Side-chain edits in a minibinder against a Carboxydothermus nucleotidyltransferase family protein

A phenylalanine on a helix, flanked by other hydrophobic side chains and a neighboring strand, marked the site studied on a nucleotidyltransferase family protein from Carboxydothermus. The binder was a helical miniprotein of 79 residues. Every outcome here is a prediction drawn from computed structures, and nothing was measured.

Target sequence: MEDKNFILNKLLENKNLLKTYNVSKIGLFGSFVRNEASQTSDIDLLIDFDEPVTIFQFVELKNALEELFKRKVDLGTFDAIKPVIMENILREAIIIEGL

Starting binder sequence: MSEKEREILRELVKYYRSGSESGVLAILEYLKEAIKKGNKEFLRGFLEVFETLEHEERGTVFLRSIIKLAREDVKRALQ

Computed backbone of the complex, before any changes:
């Protein structure tokens, strides 16, 4: 079964995809980080952009990530998350920066 | 704004509140056309809905992110 290291390595191997969509930062959280993921678990990701993107580019990125992992990706932005929930996420998240 | 356009906005609210990601994405195709055509009255309708939904304490991470990003798209299109 794919684990958090598989997810992280795949993201690092695909920096060109992430740069195409102006992604500057990505956080993995949820069941994969807690080692509780199953074969049907969604991949939980948060992103920041260094340049504005349209909502349509955001949806395109979600679809590209789902194709990359062959699995549903629950994609969101750091700034869309309520502060109290963000505190919980940041305690467990693994962050890739400098993209 | 036409009655069809008002119905689309009502469906957006319904899909968002029920957690229907596919429904919300389907409605976003109408937003794409409204931006392309410069349909400012329909865009103002979208903006009002997005602002209302953004203040609700519900929705998945994806749906909340969608609403926030879509709101910014509409604001840029109305400038």
């Amino acid at each position: 079964m794919e684990d958090k290291n598989f997810i992280l390595n795949k993201l690092l191997e695909n920096k060109n995809l992430l740069k195409t969509y102006n992604v500057s930062k990505i956080g993995l959280f949820g069941s994969f980080v807690r080692n509780e993921a199953s074969q049907t678990s969604d991949i939980d990701l948060l992103i920041d952009f260094d340049e504005p993107v349209t909502i349509f580019q955001f949806v395109e990125l979600k679809n590209a990530l789902e194709e990359l992992f062959k699995r549903k990706v629950d994609l969101g932005t750091f700034d869309a998350i309520k502060p109290v929930i963000m505190e919980n996420i940041l305690r467990e998240a693994i962050i890739i920066e400098g993209l | 704004m036409s009655e069809k356009e008002r119905e689309i906005l009502r469906e957006l609210v319904k899909y968002y509140r029920s957690g229907s990601e596919s429904g919300v994405l389907a409605i976003l195709e109408y937003l794409k056309e409204a931006i392309k055509k410069g349909n400012k009255e329909f865009l103002r309708g979208f903006l009002e809905v997005f602002e209302t939904l953004e203040h609700e304490e519900r929705g998945t991470v994806f749906l909340r992110s969608i609403i926030k990003l879509a709101r910014e798209d509409v604001k840029r299109a109305l400038q």

In the starting model, that phenylalanine, target F58, lay against F62, S65, I66 and L69 of binder helix 4. The same helix reached target I55, T77, A80 and I81, while binder helix 2 covered target F56 and V59. Each mutant was compared with the parent, meaning the best design up to that point. All edits were in the binder, and target residues are labeled as such.

The mutant V61T, F62I and L69N, all in helix 4, was strongly disfavored by the calculation. T61 still met target I81, but I62 lay against target L75 in place of F58 and K62. N69 only grazed the target, where leucine had covered target I55 and F58, and binder S65 and I66 also lost touch with that ring. Uncovering target F58 probably outweighed a new salt bridge between binder E21 and target K62.

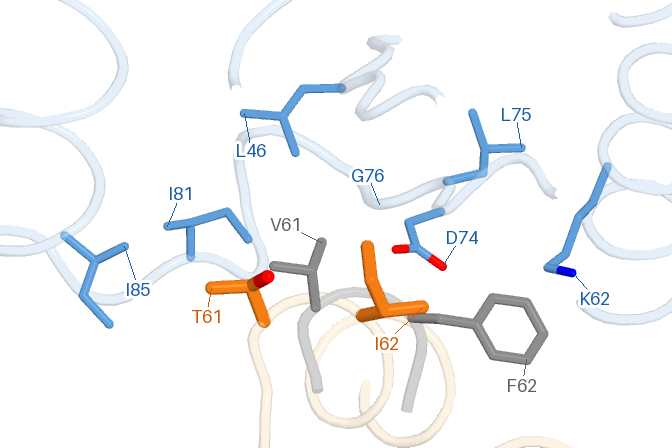
F62I and V61T near target K62, L75 and I81, with old side chains in gray, new ones in orange and target residues in blue. Throughout, dashed lines are the polar contacts of just the one model drawn; the text counts only contacts that most of the models share.

With D73M, farther along helix 4, predicted affinity fell. Aspartate had rested against target T54 and I55 and formed a hydrogen bond to the latter's backbone. Methionine kept the packing and extended it to target F56, but the hydrogen bond disappeared, and target I55 exchanged its contact with binder L69 for one with L28. A short hydrogen-bond acceptor seemed more useful here than extra hydrophobic surface.

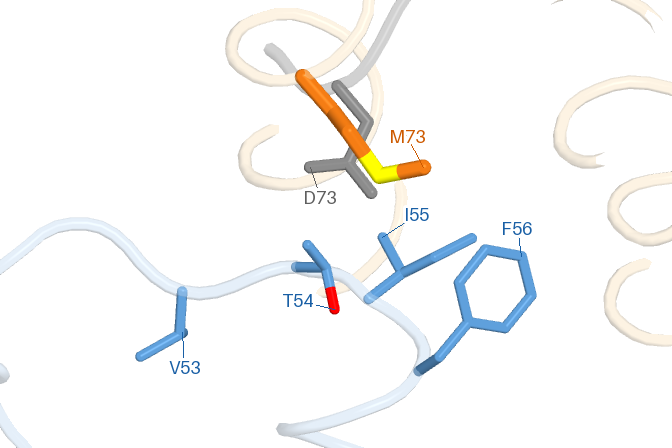
D73M beside target T54, I55 and F56.

Combining E21M in helix 2 with K68Q and L69E in helix 4 gave a much poorer predicted binder. In the parent, E21 formed a salt bridge with target K72, K68 lay against target D79 and A80, and L69 covered target I55 and F58. The mutant could not be placed reliably on the target. Burying a carboxylate at position 69 would plausibly be costly, although that edit was not isolated.

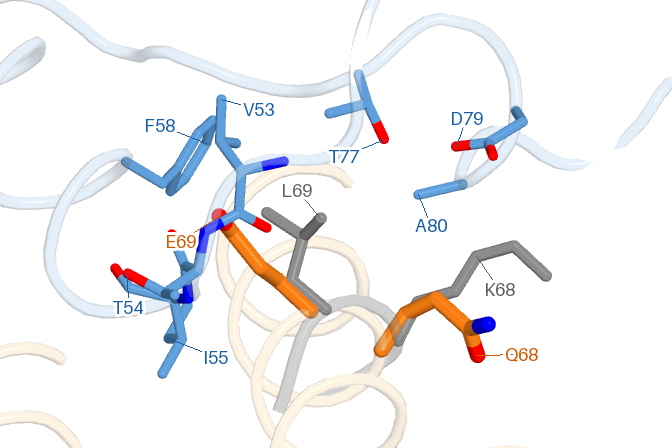
L69E and K68Q, laid onto the parent's pose, near target I55, F58, D79 and A80.

Predicted binding was stronger with K32R in helix 2, L47F in helix 3 and V61T in helix 4. Arginine lay against target F56 as lysine had, and position 47 made no lasting target contact in either form. T61 met target G76, where valine had met target I81, and binder S65 gained a further hydrogen bond to target T77. Helix 4 may have settled better along the target strand, but no single edit could be credited. All three were carried forward in the new parent.

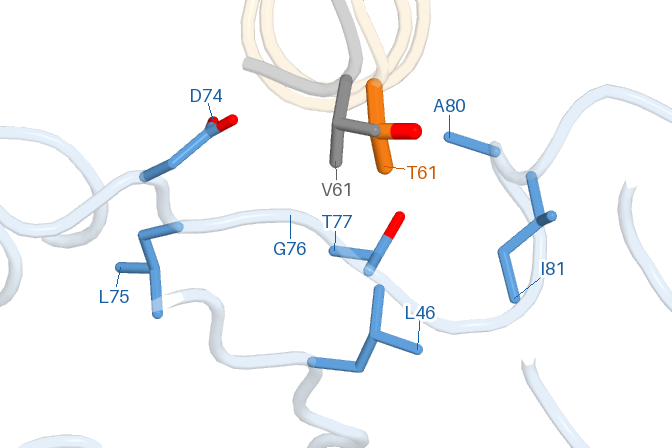
V61T near target G76, T77, A80 and I81.

S65T, in helix 4, left predicted affinity essentially unchanged. Serine had contacted target F58 and G76 and hydrogen-bonded to both the backbone and side chain of target T77. Threonine kept the backbone bond and added packing against that residue, but lost the side-chain bond. The gain and loss may have cancelled, and serine was retained.

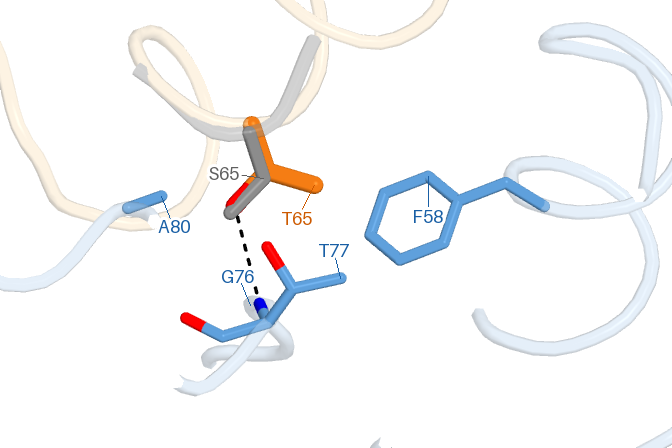
S65T beside target F58, G76 and T77.

The predicted effect of E21N in helix 2 with F62Y and I66L in helix 4 was neutral. N21 gave up the salt bridge to target K72. Y62 preserved the contacts with target F58 and K62, and L66 those with target I55 and F58, as might be expected of conservative replacements. The salt bridge appeared dispensable in this combination, and the parent stayed as it was.

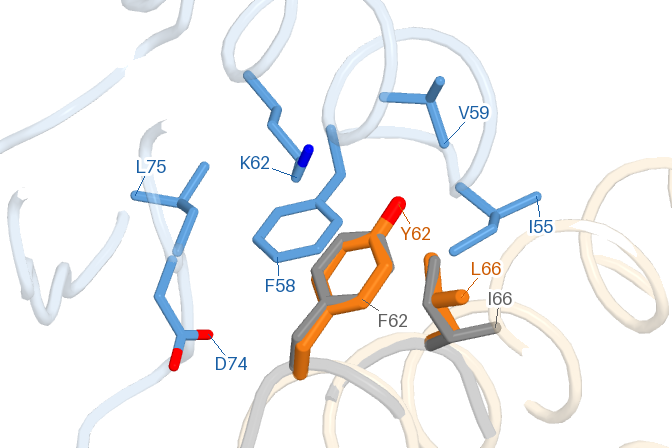
F62Y and I66L near target I55, F58 and K62.

Predicted affinity fell sharply with the loop edit R58S and the helix 4 edits R64N and D73L. Binder position 58 remained at the fringe of target K82. R64 had hydrogen-bonded to the backbone of target A80 and leaned on target K82, whereas the shorter asparagine scarcely reached either. L73 contacted target T54 and F56 but could not bond to the backbone of target I55. Losing these backbone anchors was a likely cause, consistent with D73M.

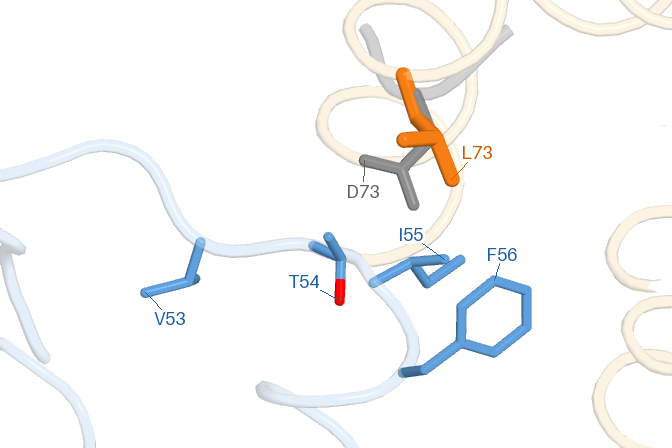
D73L beside target T54, I55 and F56.

The single edit R32F, in helix 2, had a large negative predicted effect. Arginine had contacted target F56, and the new ring reached both target F56 and I55, while binder A70 lost its contact with the latter. The rigid ring may have competed with helix 4 for that surface in a way that flexible lysine and arginine did not.

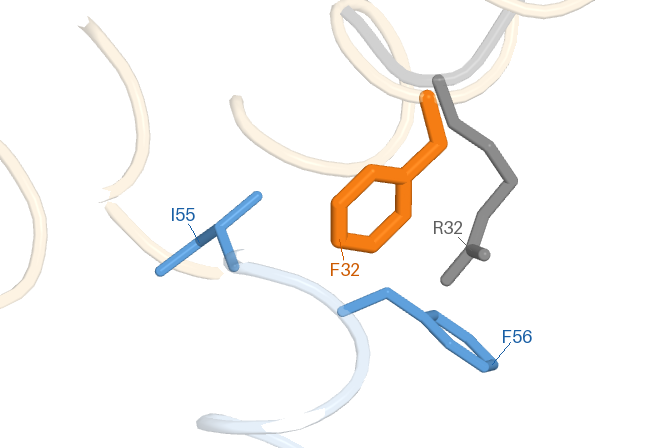
R32F beside target I55 and F56.

The calculation strongly disfavored S65K in helix 4. Serine had fitted against target F58 and G76 while hydrogen-bonding to target T77, and with lysine no dependable binding arrangement emerged. Since threonine had been tolerated, the simplest inference was that this close approach to the strand had room for a small hydroxyl side chain but not a long, charged one.

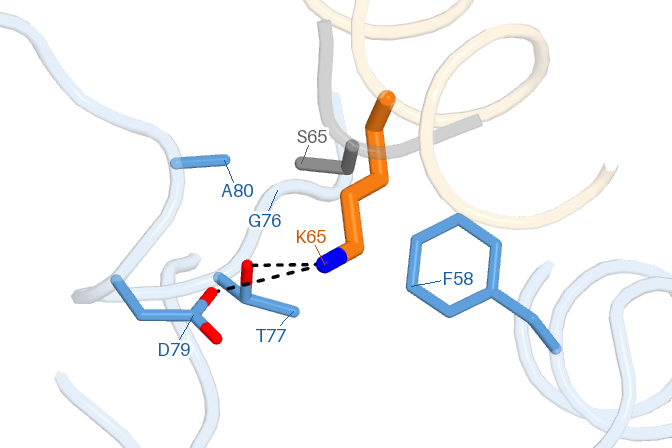
S65K near target F58, G76, T77 and D79.

A mutant carrying L25A and L28F in helix 2 and E57L in a loop was a poorer predicted binder. Shortening L25 removed its contact with target V59. F28 settled against target I55, which leucine had only brushed, and position 57 lost its marginal contact with target K82. Either the uncovered valine or the added bulk at position 28 could have contributed.

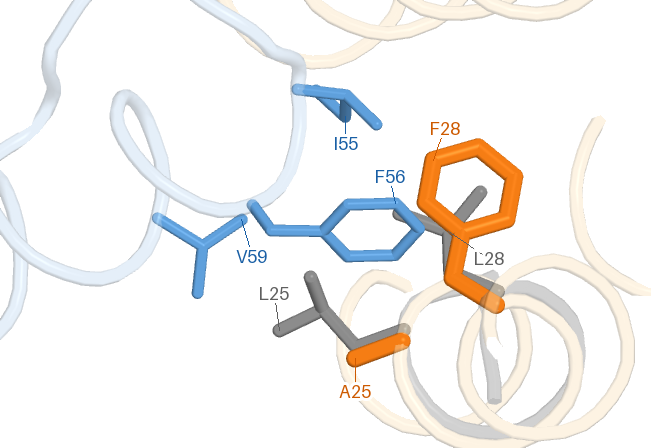
L28F and L25A near target I55, F56 and V59.

Predicted binding was far weaker with R32Y in helix 2 and R64D and L69V in helix 4. Y32 contacted target I55 instead of F56, D64 lost the hydrogen bond to the backbone of target A80, and the shorter V69 no longer reached target F58. The binder shifted, separating A70 from target I55 and breaking the bond between D73 and that residue's backbone. New polar links from binder E21 to target K62 and from the backbone of binder E56 to target K82 apparently did not compensate.

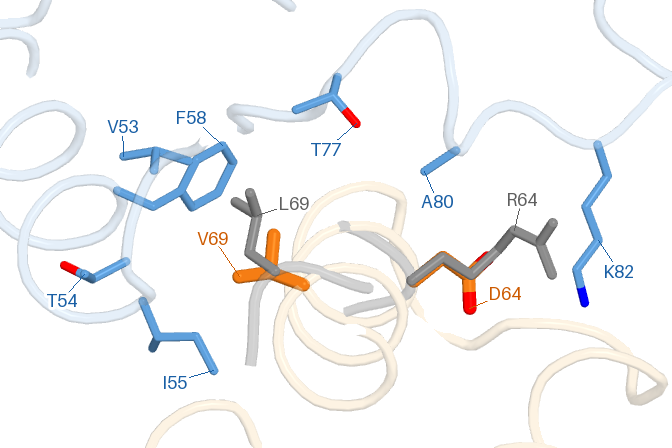
L69V and R64D near target I55, F58, A80 and K82.

F62D, S65I and A70V, together in helix 4, produced a steep fall in predicted affinity. The modeled complex was too uncertain for new contacts to be assigned. Judging from the parent, aspartate would have put a charge beside target F58 and L75, isoleucine would have removed the hydroxyl bonded to target T77, and valine might have crowded target I55. Their separate effects could not be resolved.

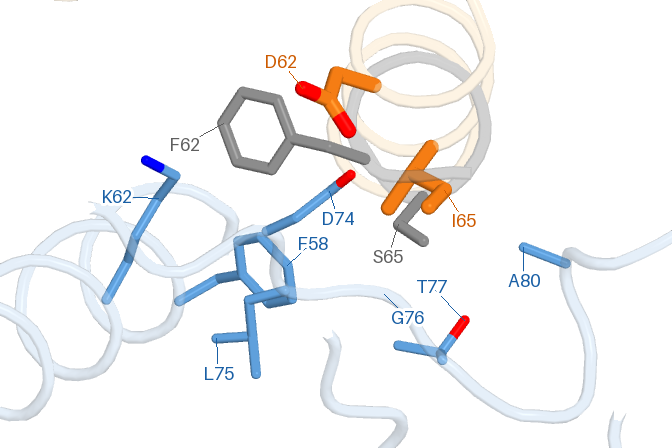
S65I and F62D near target F58, L75, G76 and T77.

L28W alone, in helix 2, made a much poorer predicted binder. Leucine had lightly skirted target I55, F56 and V59. Tryptophan packed against the first two, and binder S65 gained packing with target T77, so the contacts did not explain the result. Crowding by the large ring was one possibility.

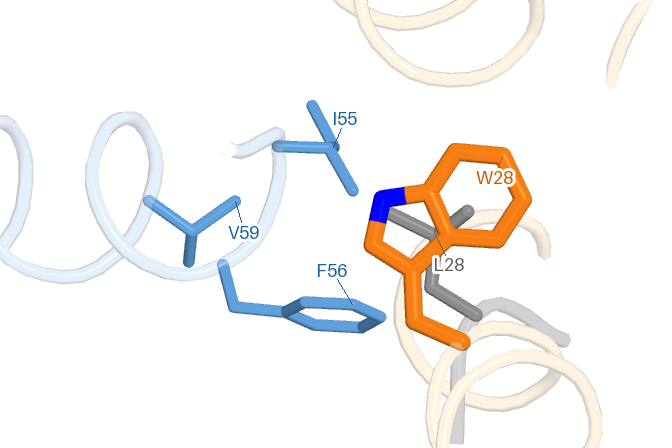
L28W beside target I55, F56 and V59.

The helix 2 edits L28Y and L31I, joined by F62Y in helix 4, were heavily disfavored by the calculation. Y28 met target I55, while binder D73 lost its packing there, and I31 gave up the contact with target F56. Y62 kept target F58 and K62 but not L75. The salt bridge from binder E21 to target K72 also broke, although T61 and S65 gained packing with target A80 and T77, respectively. Because F62Y had appeared in a neutral mutant, the helix 2 edits were the likelier cause.

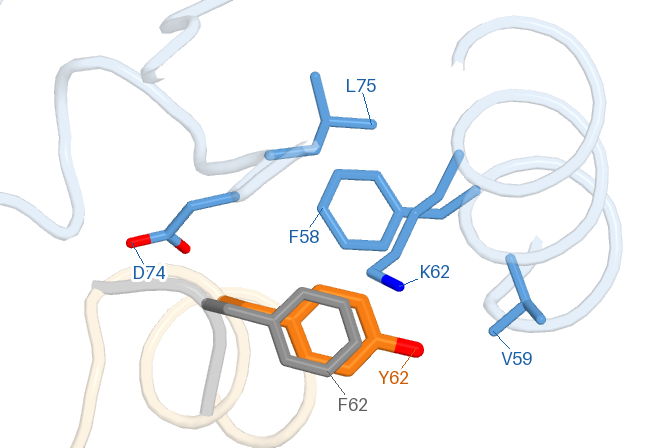
F62Y near target F58, K62 and L75.

With F62P, near the start of helix 4, predicted affinity rose. Phenylalanine had spanned target F58, K62 and L75, whereas proline sat against the strand at target D74 and L75. Binder E21 gained a salt bridge to target K62, L28 closed onto target I55, and T61 traded target G76 for A80. Binder L25 and S65 lost their contacts with target V59 and F58, respectively. Proline is often well accommodated in the first turn of a helix, and its compact ring may have allowed a better overall fit. This mutant became the parent.

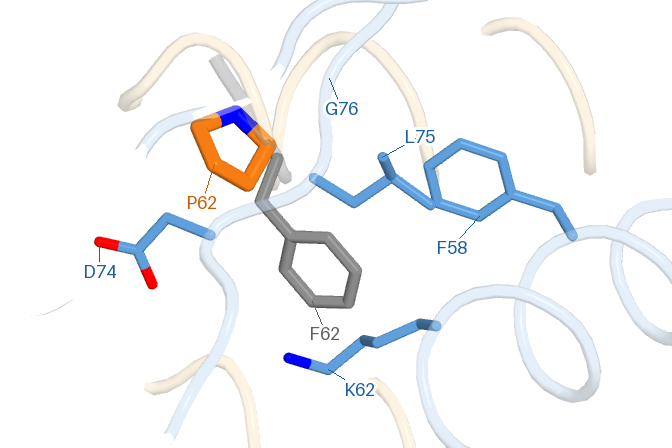
F62P near target F58, K62, D74 and L75.

The predicted effect of L25H in helix 2 with R64Y and L69Q in helix 4 was strongly negative. Position 25 stayed peripheral. Y64 lay against target A80 and K82 without arginine's hydrogen bond, and Q69 kept target I55 but lost F58. Binder L28 and T61 also lost their packing, while the backbone of binder G59 gained a bond to target K82. The losses at positions 64 and 69 resembled those in earlier disfavored mutants and probably contributed.

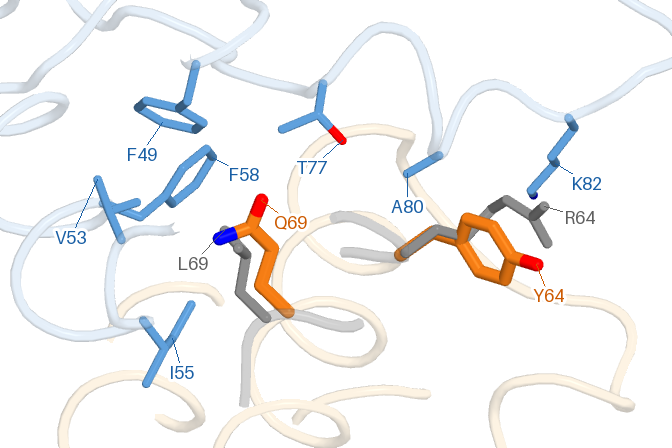
L69Q and R64Y near target I55, F58, A80 and K82.

Predicted binding was about the same with E72R in helix 4. Glutamate had made no persistent target contact, and arginine formed a salt bridge with target D79. Ion pairs at the edge of an interface compete with water, which may explain why this one added so little. The edit was not carried forward.

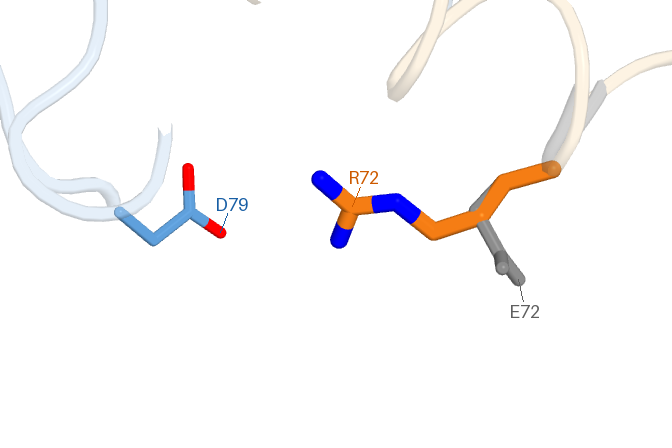
E72R beside target D79.

P62L, L69F and R76I, all in helix 4, weakened predicted binding. L62 contacted target F58, K62 and L75, and F69 extended beyond target I55 and F58 to target F49, V53 and T77. I76 lost a faint contact with target V53 and T54. Binder L25, I35 and T61 gained packing, but S65 no longer packed against target G76 and T77. The larger side chains may have eased that part of the helix away from the strand, despite the wider hydrophobic coverage.

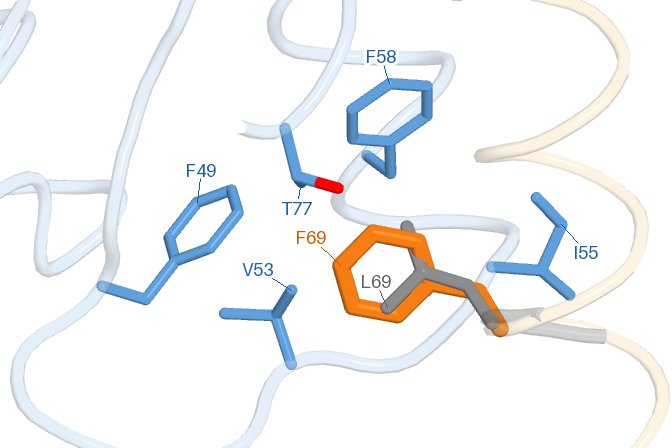
L69F among target F49, V53, I55, F58 and T77.

The calculation was indifferent to K36R in helix 2, T60S in a loop and S65T in helix 4. Positions 36 and 60 had no stable contact with the target before or after. T65 kept serine's packing and its hydrogen bonds to target T77, and also reached target F58. Threonine again seemed an acceptable substitute without a clear advantage, and the parent was retained.

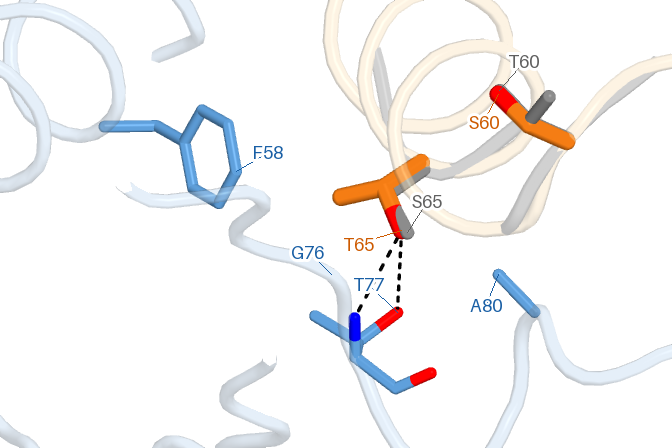
S65T and T60S with target F58, G76, T77 and A80.

The best design overall carried K32R, L47F, V61T and F62P. It was a far better predicted binder than the starting design, and its interface was modeled with confidence.

Final binder sequence: MSEKEREILRELVKYYRSGSESGVLAILEYLREAIKKGNKEFLRGFFEVFETLEHEERGTTPLRSIIKLAREDVKRALQ

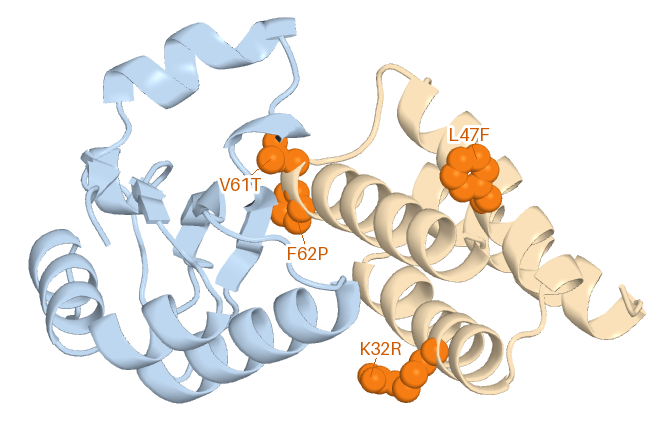
The whole final complex, with the target in pale blue, the binder in pale orange and side chains that differ from the start as orange spheres.

Taken together, the predictions favored a helix that covered target I55 and F58 while hydrogen-bonding to nearby target backbone. Binder I66, L69 and A70 supplied the hydrophobic surface, and every mutant that replaced L69 was disfavored, though each included other edits. The preferred backbone anchors were arginine at binder position 64 for target A80, serine or threonine at 65 for target T77, and aspartate at 73 for target I55. At the start of the helix, proline at 62 was favored over phenylalanine, with T61 alongside it against target A80 and I81. On helix 2, the favored design had leucines at 28 and 31 and a flexible basic residue at 32, facing target I55 and F56.

The predictions argued against aromatic rings at binder positions 28 and 32, a long charged residue at 65 and hydrophobic replacements for D73. Less directly, they disfavored polar or shorter residues at 69 and the loss of R64. An added peripheral salt bridge made little predicted difference, and extra hydrophobic contact often came with weaker predicted binding, so preserving the fit and hydrogen bonds of helix 4 appeared to matter more than enlarging the interface.